Engineer: The target is a phosphotransferase system EIIB component type 2/3 domain-containing protein from Eubacteriales: MLKIIVVCGMGLGSSHYISMNVIDILKSHEIHANVENCDLLSAFSKEGHIFIGADYFMEQLEDQPFKVCLDDLFDKEELEKKLLEAVDSFYESN

The starting antibody Fv, numbered sequentially along each chain, is: VH: QVQLQQSGAEVKKPGESLKISCKGSGYSFTDFALGWVRQMPGKGLEWMGIISPDESSTRYSPSFQGQVTISADKSISTAYMQWSSLKASDTAMYYCARNPFEPYSSRGYHPDLVMDIWGQGTMVTVSS VL: DIQMTQSPSTLSASVGDRVTITCRASQSIKNYLAWYQQKPGKAPKLLIYQASTLESGVPSRFSGSESGTEFTLTISSLQPDDFATYYCQQDRLIPHTFGQGTKLEIK

A model of the two together, with the target as the first chain:
Amino acid sequence: MLKIIVVCGMGLGSSHYISMNVIDILKSHEIHANVENCDLLSAFSKEGHIFIGADYFMEQLEDQPFKVCLDDLFDKEELEKKLLEAVDSFYESN
Amino acid sequence: QVQLQQSGAEVKKPGESLKISCKGSGYSFTDFALGWVRQMPGKGLEWMGIISPDESSTRYSPSFQGQVTISADKSISTAYMQWSSLKASDTAMYYCARNPFEPYSSRGYHPDLVMDIWGQGTMVTVSS
Amino acid sequence: DIQMTQSPSTLSASVGDRVTITCRASQSIKNYLAWYQQKPGKAPKLLIYQASTLESGVPSRFSGSESGTEFTLTISSLQPDDFATYYCQQDRLIPHTFGQGTKLEIK
Repeated sequence: MLKIIVVCGMGLGSSHYISMNVIDILKSHEIHANVENCDLLSAFSKEGHIFIGADYFMEQLEDQPFKVCLDDLFDKEELEKKLLEAVDSFYESN
Repeated sequence: QVQLQQSGAEVKKPGESLKISCKGSGYSFTDFALGWVRQMPGKGLEWMGIISPDESSTRYSPSFQGQVTISADKSISTAYMQWSSLKASDTAMYYCARNPFEPYSSRGYHPDLVMDIWGQGTMVTVSS
Repeated sequence: DIQMTQSPSTLSASVGDRVTITCRASQSIKNYLAWYQQKPGKAPKLLIYQASTLESGVPSRFSGSESGTEFTLTISSLQPDDFATYYCQQDRLIPHTFGQGTKLEIK
């Protein structure tokens, strides 16, 4: 099963918002995945297929090959486009 | 008012253990990371490591990995640094500092790992 | 690890002078650069983050700029209260290394 890790800083706001939008996008495209949240520090030890977060956080995760780097955390169109590209890219490299 | 209150100065001998504390108040403790910085006498600032109190996740500078343990007890809004066996070279001022988070920026956000509020420091002296 | 090279090590200046302190990163850190002020016997204080954004409550005579991997802290008109040691720090990649510091001495 596809495992998606939403990486954020401290606090509940942006992590919750991004995760809800990820789940909604995956559901609307009939993509089955497990979506999990964590902070940046936990992300260094997480196992996952796709990592999503702000560019600052994603750049700290240098060794992860499938990353969704968000410029605007509240832009659903950006998230959808980049998430679907990452999902396609992941399955093509499988 | 956001504050970080550190435990008092310590005078120890080589080989002794030590645990120093950093208590946060005036903010939601689990919404921010806490970083630790060493300053040896007459020297500059050295980044030691960082903890997320909510998840108890840590990262260390390679220079300090395995030398100290960073931990937190979020139920009392307190982070800790501890040594199992102090060395004379551990003599230094130790600061904790809060790393702010800005979760709602529509143009991006401020880095969470910038140190906006600092504790007053804990002087640790290790001599035989 | 990213090395932060700060210069000069010591700077002497008079009240009213314009002073500039430089920090160079060993690789690109984008704008993830902060400046701190530390007075003797006190904890450091955040002045500037994201290379050029002034922290709340910091006097407008302080400013920061960047060009490639070179970052500058500028004090437009030095005041007596500005006697301190200044540190840069990169926060792009862990470990979040500091520069070695610049001691600003007022004549």

Where does it sit?

Analyst: The heavy loops cover target Gly9 to Gly11 and Asp39 to Phe44, while the light loops meet Tyr56 to Glu62. Binder residues are labelled heavy or light; the rest are the target's. All structures and outcomes here are computed, with none tested experimentally. The best design so far is the reference.

Engineer: Heavy Glu55, in CDR-H2, touches Cys38 and hydrogen-bonds to Ser42 and the backbone of like-charged Asp39. Would heavy Glu55 to Tyr help or hurt?

Analyst: Hurt, the prediction says. The pose becomes uncertain, so contacts cannot explain why.

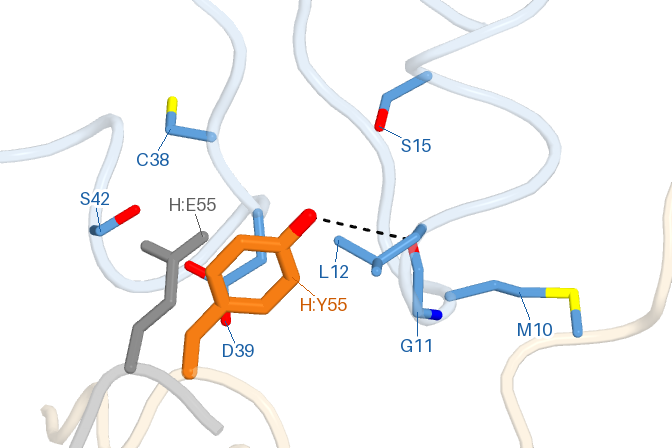
Heavy Glu55 to Tyr near Cys38, Asp39 and Ser42, with the old side chain gray, the new one orange and target residues blue. Here and below, any dashes link polar atoms that lie close in one sampled model; the description keeps to bonds found in a majority of the models.

Engineer: Heavy Tyr109 rests on Ala54 and Phe57, light Leu93 on Glu62, and light Ile94 on Phe44. Is heavy Glu55 to Gln and Tyr109 to Ala, with light Leu93 to Ile and Ile94 to Ser, an improvement?

Analyst: No, a large predicted step backward, with no reliable pose. Shrinking two hydrophobic side chains may contribute.

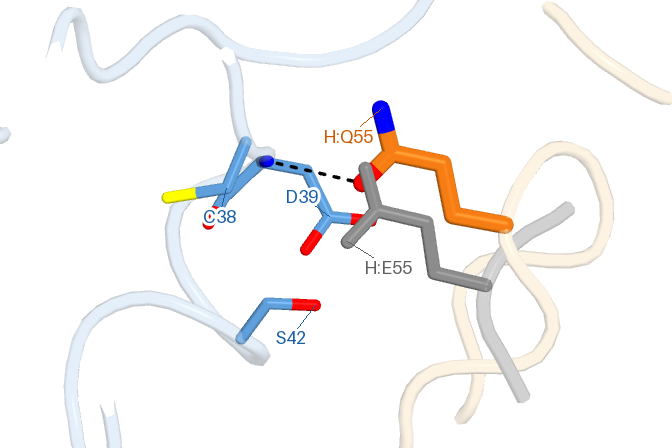
Heavy Glu55 to Gln beside Cys38, Asp39 and Ser42.

Engineer: Heavy Ser105, in CDR-H3, grazes Asp72 and Phe74. Your call on heavy Ser105 to Gly: keep, cut or indifferent?

Analyst: Indifferent; predicted binding is flat, so the reference stays. Glycine makes no steady contact, and serine probably contributed little.

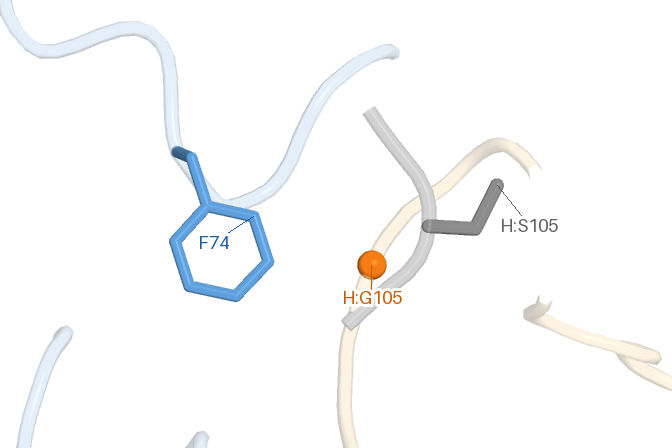
Heavy Ser105 to Gly near Phe74.

Engineer: Heavy Gly108 brushes Asp71, and heavy Asp112 brushes Met10 and Tyr56. Does heavy Glu55 to Tyr, Gly108 to Arg and Asp112 to Leu improve binding?

Analyst: No, predicted binding declines. The pose is again too uncertain to suggest a reason.

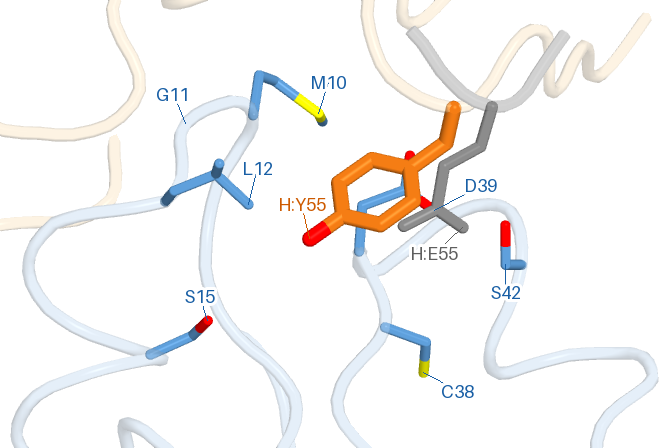
Heavy Glu55 to Tyr near Gly11, Cys38 and Asp39.

Engineer: Heavy Phe32 grazes Met10, heavy Ser52 touches Met10 and hydrogen-bonds to Asp39, and light Asp91's backbone bonds to Tyr56. True or false: heavy Phe32 to Tyr and Ser52 to Asn, with light Asp91 to Asn and Leu93 to Lys, outperforms the reference.

Analyst: True, as modelled, and it becomes the reference. Heavy Asn52 keeps serine's contacts, light Asn91's backbone bonds to Gln60 instead, and light Lys93 skims Gln60. The light mutations add net positive charge near an acidic surface, which may help, but none is isolated.

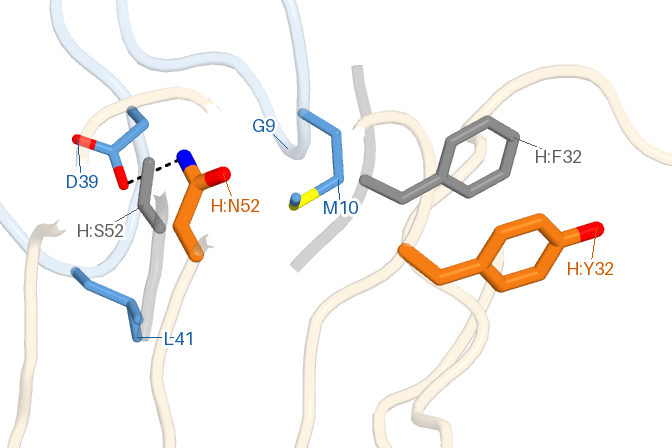
Heavy Ser52 to Asn and Phe32 to Tyr around Met10 and Asp39.

Engineer: Heavy Leu34 has no steady contact, heavy Glu55 now just rests on Asp39, and light Ile94 meets Phe44. Do heavy Leu34 to Ile and Glu55 to Tyr, with light Ile94 to Leu, make a better or worse binder?

Analyst: A better one by prediction, so all three carry forward. Heavy Tyr55 touches Asp39 and bonds to Gly11's backbone, and heavy Asn52 gains a bond to Met10's backbone. Light Leu94 keeps Phe44 and adds a backbone bond to Gln60. Tyrosine at heavy 55 hurt earlier, so its value may depend on the other mutations.

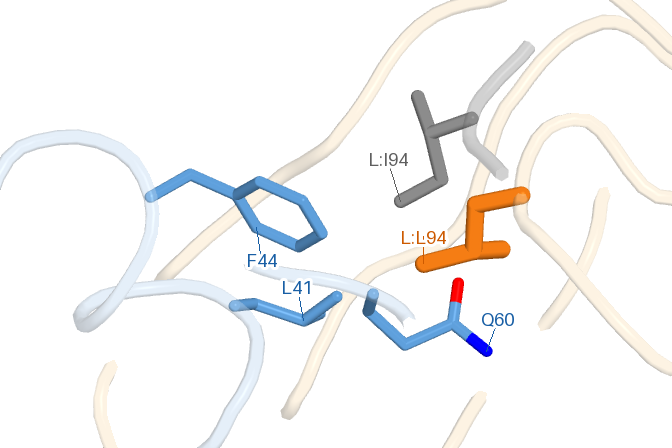
Light Ile94 to Leu beside Leu41, Phe44 and Gln60.

Engineer: Heavy His110, in CDR-H3, has no steady target contact. Would heavy His110 to Ser help or hurt?

Analyst: Help, in the model; this is the new reference. Serine makes no steady contact either, but light Arg92 gains a salt bridge to Asp55 while light Lys30 loses one to Glu59. The effect is presumably indirect.

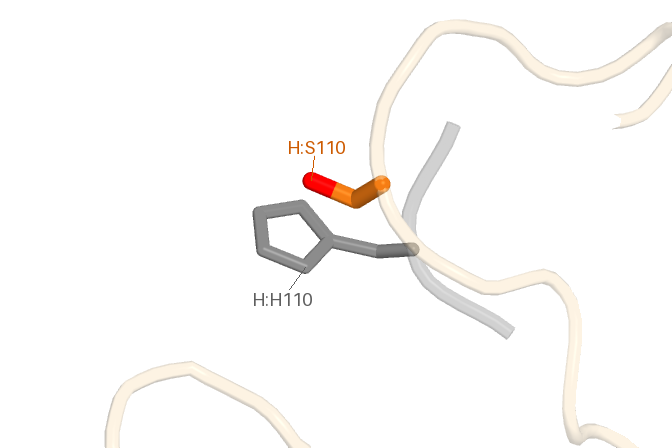
Heavy His110 to Ser, with no target residue close enough to draw.

Engineer: Heavy Tyr32 grazes Met10, heavy Ile50 meets Leu41, and heavy Tyr55 meets Asp39. Heavy Tyr104 lies against Leu73 and Phe74, bonding to Leu73's backbone. Is heavy Tyr32 to Phe, Ile50 to Met, Tyr55 to Trp and Tyr104 to Glu an improvement?

Analyst: No, a large predicted setback. Heavy Met50 and Trp55 maintain contact, but heavy Glu104 makes none that lasts. An acid probably suits that hydrophobic patch poorly, though four mutations share the blame.

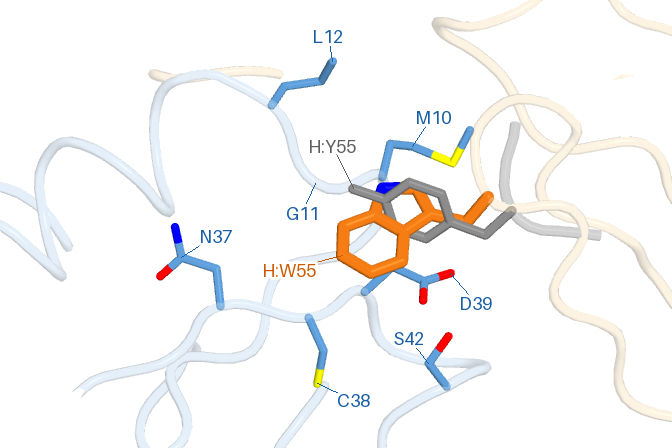
Heavy Tyr55 to Trp beside Cys38 and Asp39.

Engineer: Light His96, in CDR-L3, hydrogen-bonds to Tyr56. Keep, cut or indifferent on light His96 to Trp?

Analyst: Indifferent; computed binding is level, and histidine stays. Tryptophan only skims Tyr56, but light Asn91's backbone bonds to it, perhaps compensating.

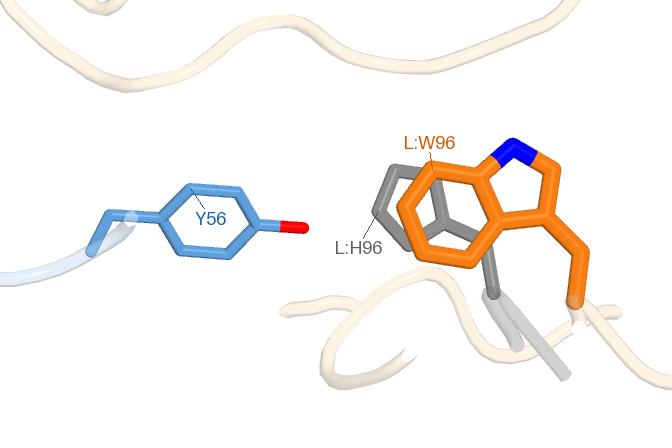
Light His96 to Trp beside Tyr56.

Engineer: Heavy Asp31 brushes Met10, heavy Tyr55 rests on Asp39, and light Leu94 holds Phe44 and Gln60. Does heavy Asp31 to Gln and Tyr55 to Lys, with light Leu94 to Lys, improve binding?

Analyst: No, predicted binding falls sharply and the pose moves. Heavy Lys55 touches Asp39 without a salt bridge. Light Lys94 reaches Leu41 and Gln60 but leaves Phe44, whose ring may prefer an uncharged partner.

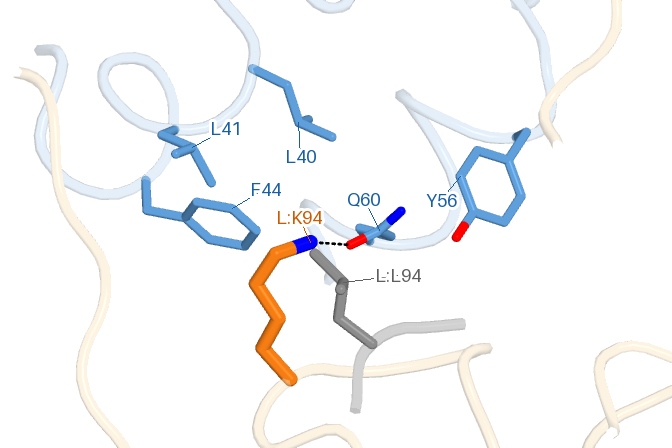
Light Leu94 to Lys among Leu41, Phe44 and Gln60.

Engineer: Heavy Ser57 hydrogen-bonds to Asp39 and touches Leu41 and Ser42. True or false: heavy Ser57 to Ala outperforms the reference.

Analyst: False; they tie in the prediction, and serine stays. Alanine preserves the packing without the hydrogen bond, suggesting the hydroxyl is dispensable.

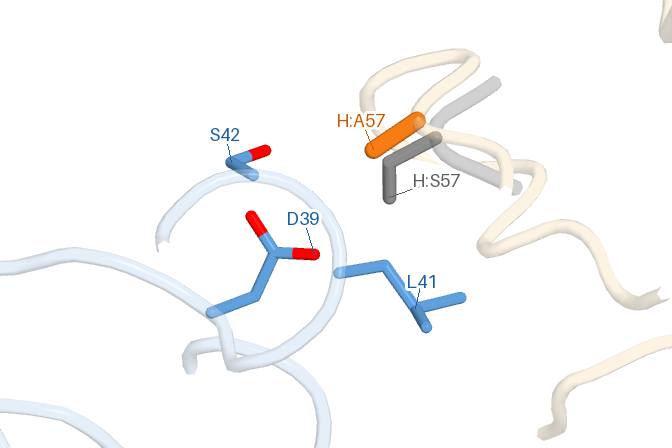
Heavy Ser57 to Ala beside Asp39, Leu41 and Ser42.

Engineer: Light Leu94 has that Phe44 contact and backbone bond to Gln60. Does light Leu94 to Pro make a better or worse binder?

Analyst: A much worse one, as modelled. Proline still touches Phe44, but the Gln60 bond disappears and the pose shifts. Its rigid ring and missing backbone NH are plausible causes.

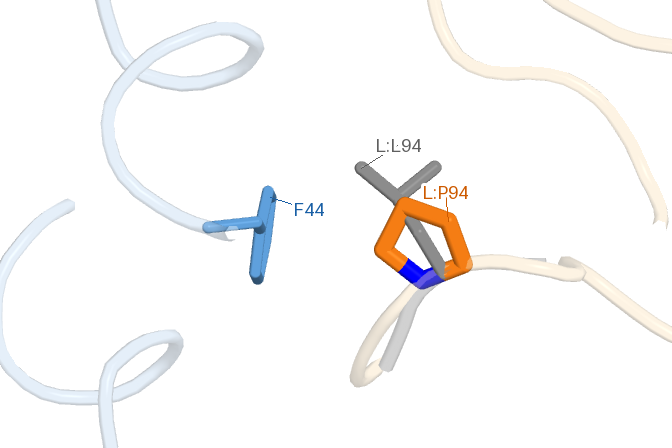
Light Leu94 to Pro near Phe44, with the old binder overlaid on the new pose.

Engineer: Heavy Asn52 lies against Met10 and bonds to both its backbone and Asp39. Would heavy Asn52 to Ser help or hurt?

Analyst: Hurt badly, by prediction. Serine keeps the Asp39 bond and touches Met10 and Leu41, but loses the backbone bond, and the pose moves. The longer amide probably bridges two partners that serine cannot span.

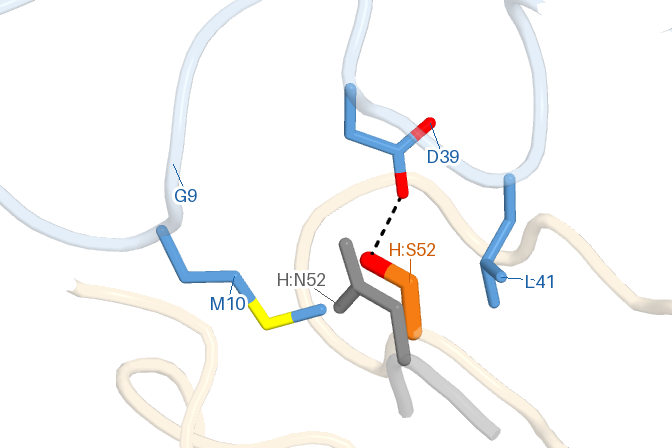
Heavy Asn52 to Ser among Met10, Asp39 and Leu41.

Engineer: Heavy Pro103 touches Ala54, Phe57 and Leu73, next to heavy Tyr104 on Leu73 and Phe74. Light Lys93 now forms a salt bridge with Glu62. Is heavy Pro103 to Gly and Tyr104 to Phe, with light Lys93 to Leu, an improvement?

Analyst: No, a big predicted step backward. Both heavy positions lose steady contact, and light Leu93 trades the salt bridge for packing on Gln60. A looser loop, the missing hydroxyl and the lost charge could each matter.

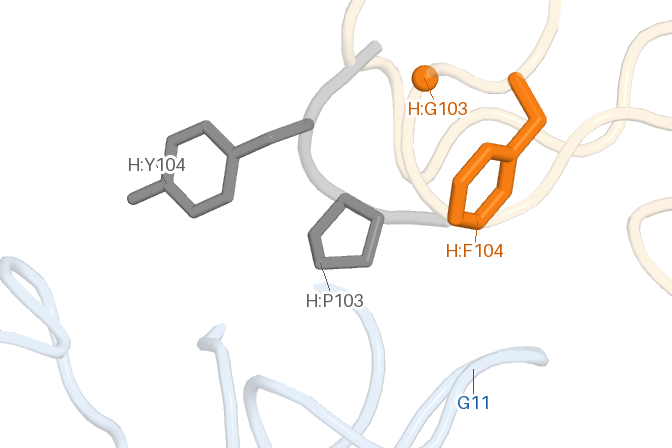
Heavy Tyr104 to Phe and Pro103 to Gly, with Gly11 drawn and the old binder overlaid on the new pose.

Engineer: Heavy Glu102 covers Gly9 and Met10, bonding to Met10's backbone, while heavy Asp31 grazes Met10 and heavy Tyr55 meets Asp39. Your call on heavy Asp31 to Tyr, Tyr55 to His and Glu102 to Val?

Analyst: Cut; predicted binding worsens greatly. Heavy Tyr31 and His55 keep similar contacts, but heavy Val102 disengages. Valine's short, nonpolar side chain cannot hydrogen-bond, a likely but unisolated cause.

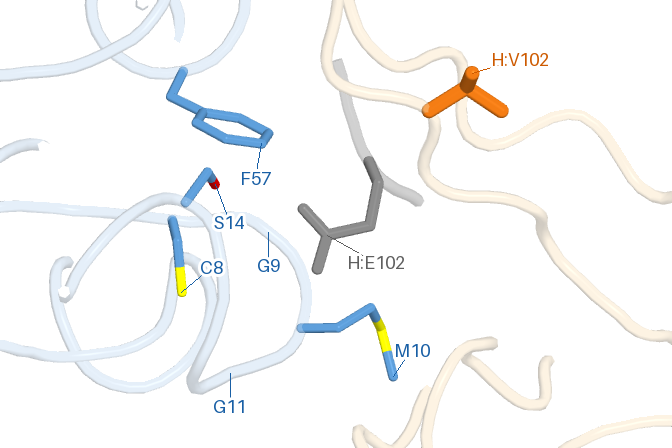
Heavy Glu102 to Val near Gly9, Met10 and Gly11.

Engineer: Heavy Tyr32, Pro53 and Pro100 all skim Met10, and heavy Arg59 rests on Phe44. Does heavy Tyr32 to Phe, Pro53 to Trp, Arg59 to Leu and Pro100 to Leu improve binding?

Analyst: No, computed binding drops steeply. Heavy Trp53 meets Met10 and heavy Leu59 keeps Phe44, but the pose shifts and heavy Asn52 loses its Met10 bond. Replacing two prolines may reshape the loops.

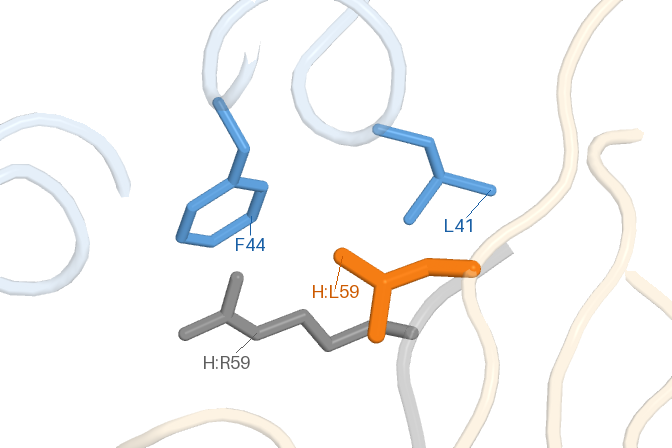
Heavy Arg59 to Leu beside Leu41 and Phe44.

Engineer: Heavy Tyr55 still meets Asp39, heavy Tyr104 Leu73 and Phe74, and light Lys93 Glu62. True or false: heavy Tyr55 to Glu and Tyr104 to Phe, with light Lys93 to Arg, outperforms the reference.

Analyst: False; it is predicted to underperform. Light Arg93 keeps the salt bridge and adds a bond to Glu59's backbone. However, heavy Glu55 puts an acid beside Asp39, and heavy Phe104 again disengages, hinting that tyrosine's hydroxyl matters.

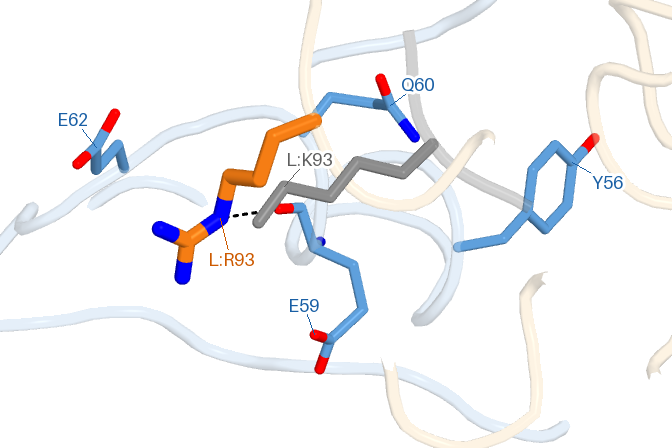
Light Lys93 to Arg near Glu59, Gln60 and Glu62.

Engineer: Heavy Asp54, in CDR-H2, has no steady target contact. Does heavy Asp54 to Glu make a better or worse binder?

Analyst: A better one, as predicted, and it is kept. The longer side chain just reaches Leu12, and heavy Tyr55 regains its bond to Gly11's backbone. The benefit may come through positioning that neighbor.

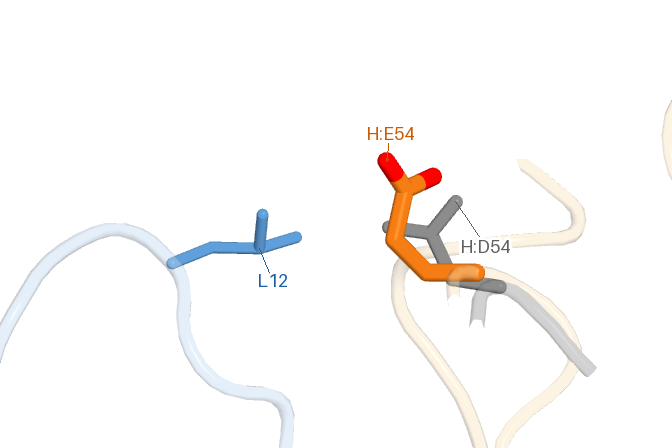
Heavy Asp54 to Glu near Leu12.

Engineer: Which design is best overall?

Analyst: That one, predicted to bind far better than the start, with a confident interface. It carries heavy Tyr32, Ile34, Asn52, Glu54, Tyr55 and Ser110, plus light Asn91, Lys93 and Leu94: VH: QVQLQQSGAEVKKPGESLKISCKGSGYSFTDYAIGWVRQMPGKGLEWMGIINPEYSSTRYSPSFQGQVTISADKSISTAYMQWSSLKASDTAMYYCARNPFEPYSSRGYSPDLVMDIWGQGTMVTVSS VL: DIQMTQSPSTLSASVGDRVTITCRASQSIKNYLAWYQQKPGKAPKLLIYQASTLESGVPSRFSGSESGTEFTLTISSLQPDDFATYYCQQNRKLPHTFGQGTKLEIK

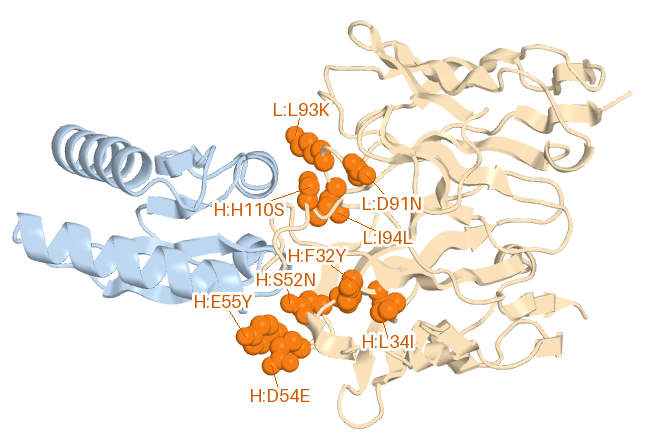
The final complex, with target pale blue, binder pale orange and mutated side chains as orange spheres.

Engineer: What does this target want from a binder?

Analyst: The predictions favor hydrogen bonds to the Met10 and Gly11 backbone, from heavy Asn52, Glu102 and Tyr55, with the asparagine also reaching Asp39. They favor hydrophobic cover from heavy Ile50 and Phe101 on Leu41, heavy Pro103 on Phe57, heavy Tyr104 on Leu73 and light Leu94 on Phe44. Positive side chains at light 30, 92 and 93 suit acidic Asp55, Glu59 and Glu62. Small serine at heavy 110 and glutamate at heavy 54 appear to help indirectly, while heavy 57 and light 96 tolerate some change.

The clearest things to avoid are serine at heavy 52 and proline at light 94. Replacing heavy Glu102, Pro103 or Tyr104 also looks risky, although that evidence comes only from combined mutations.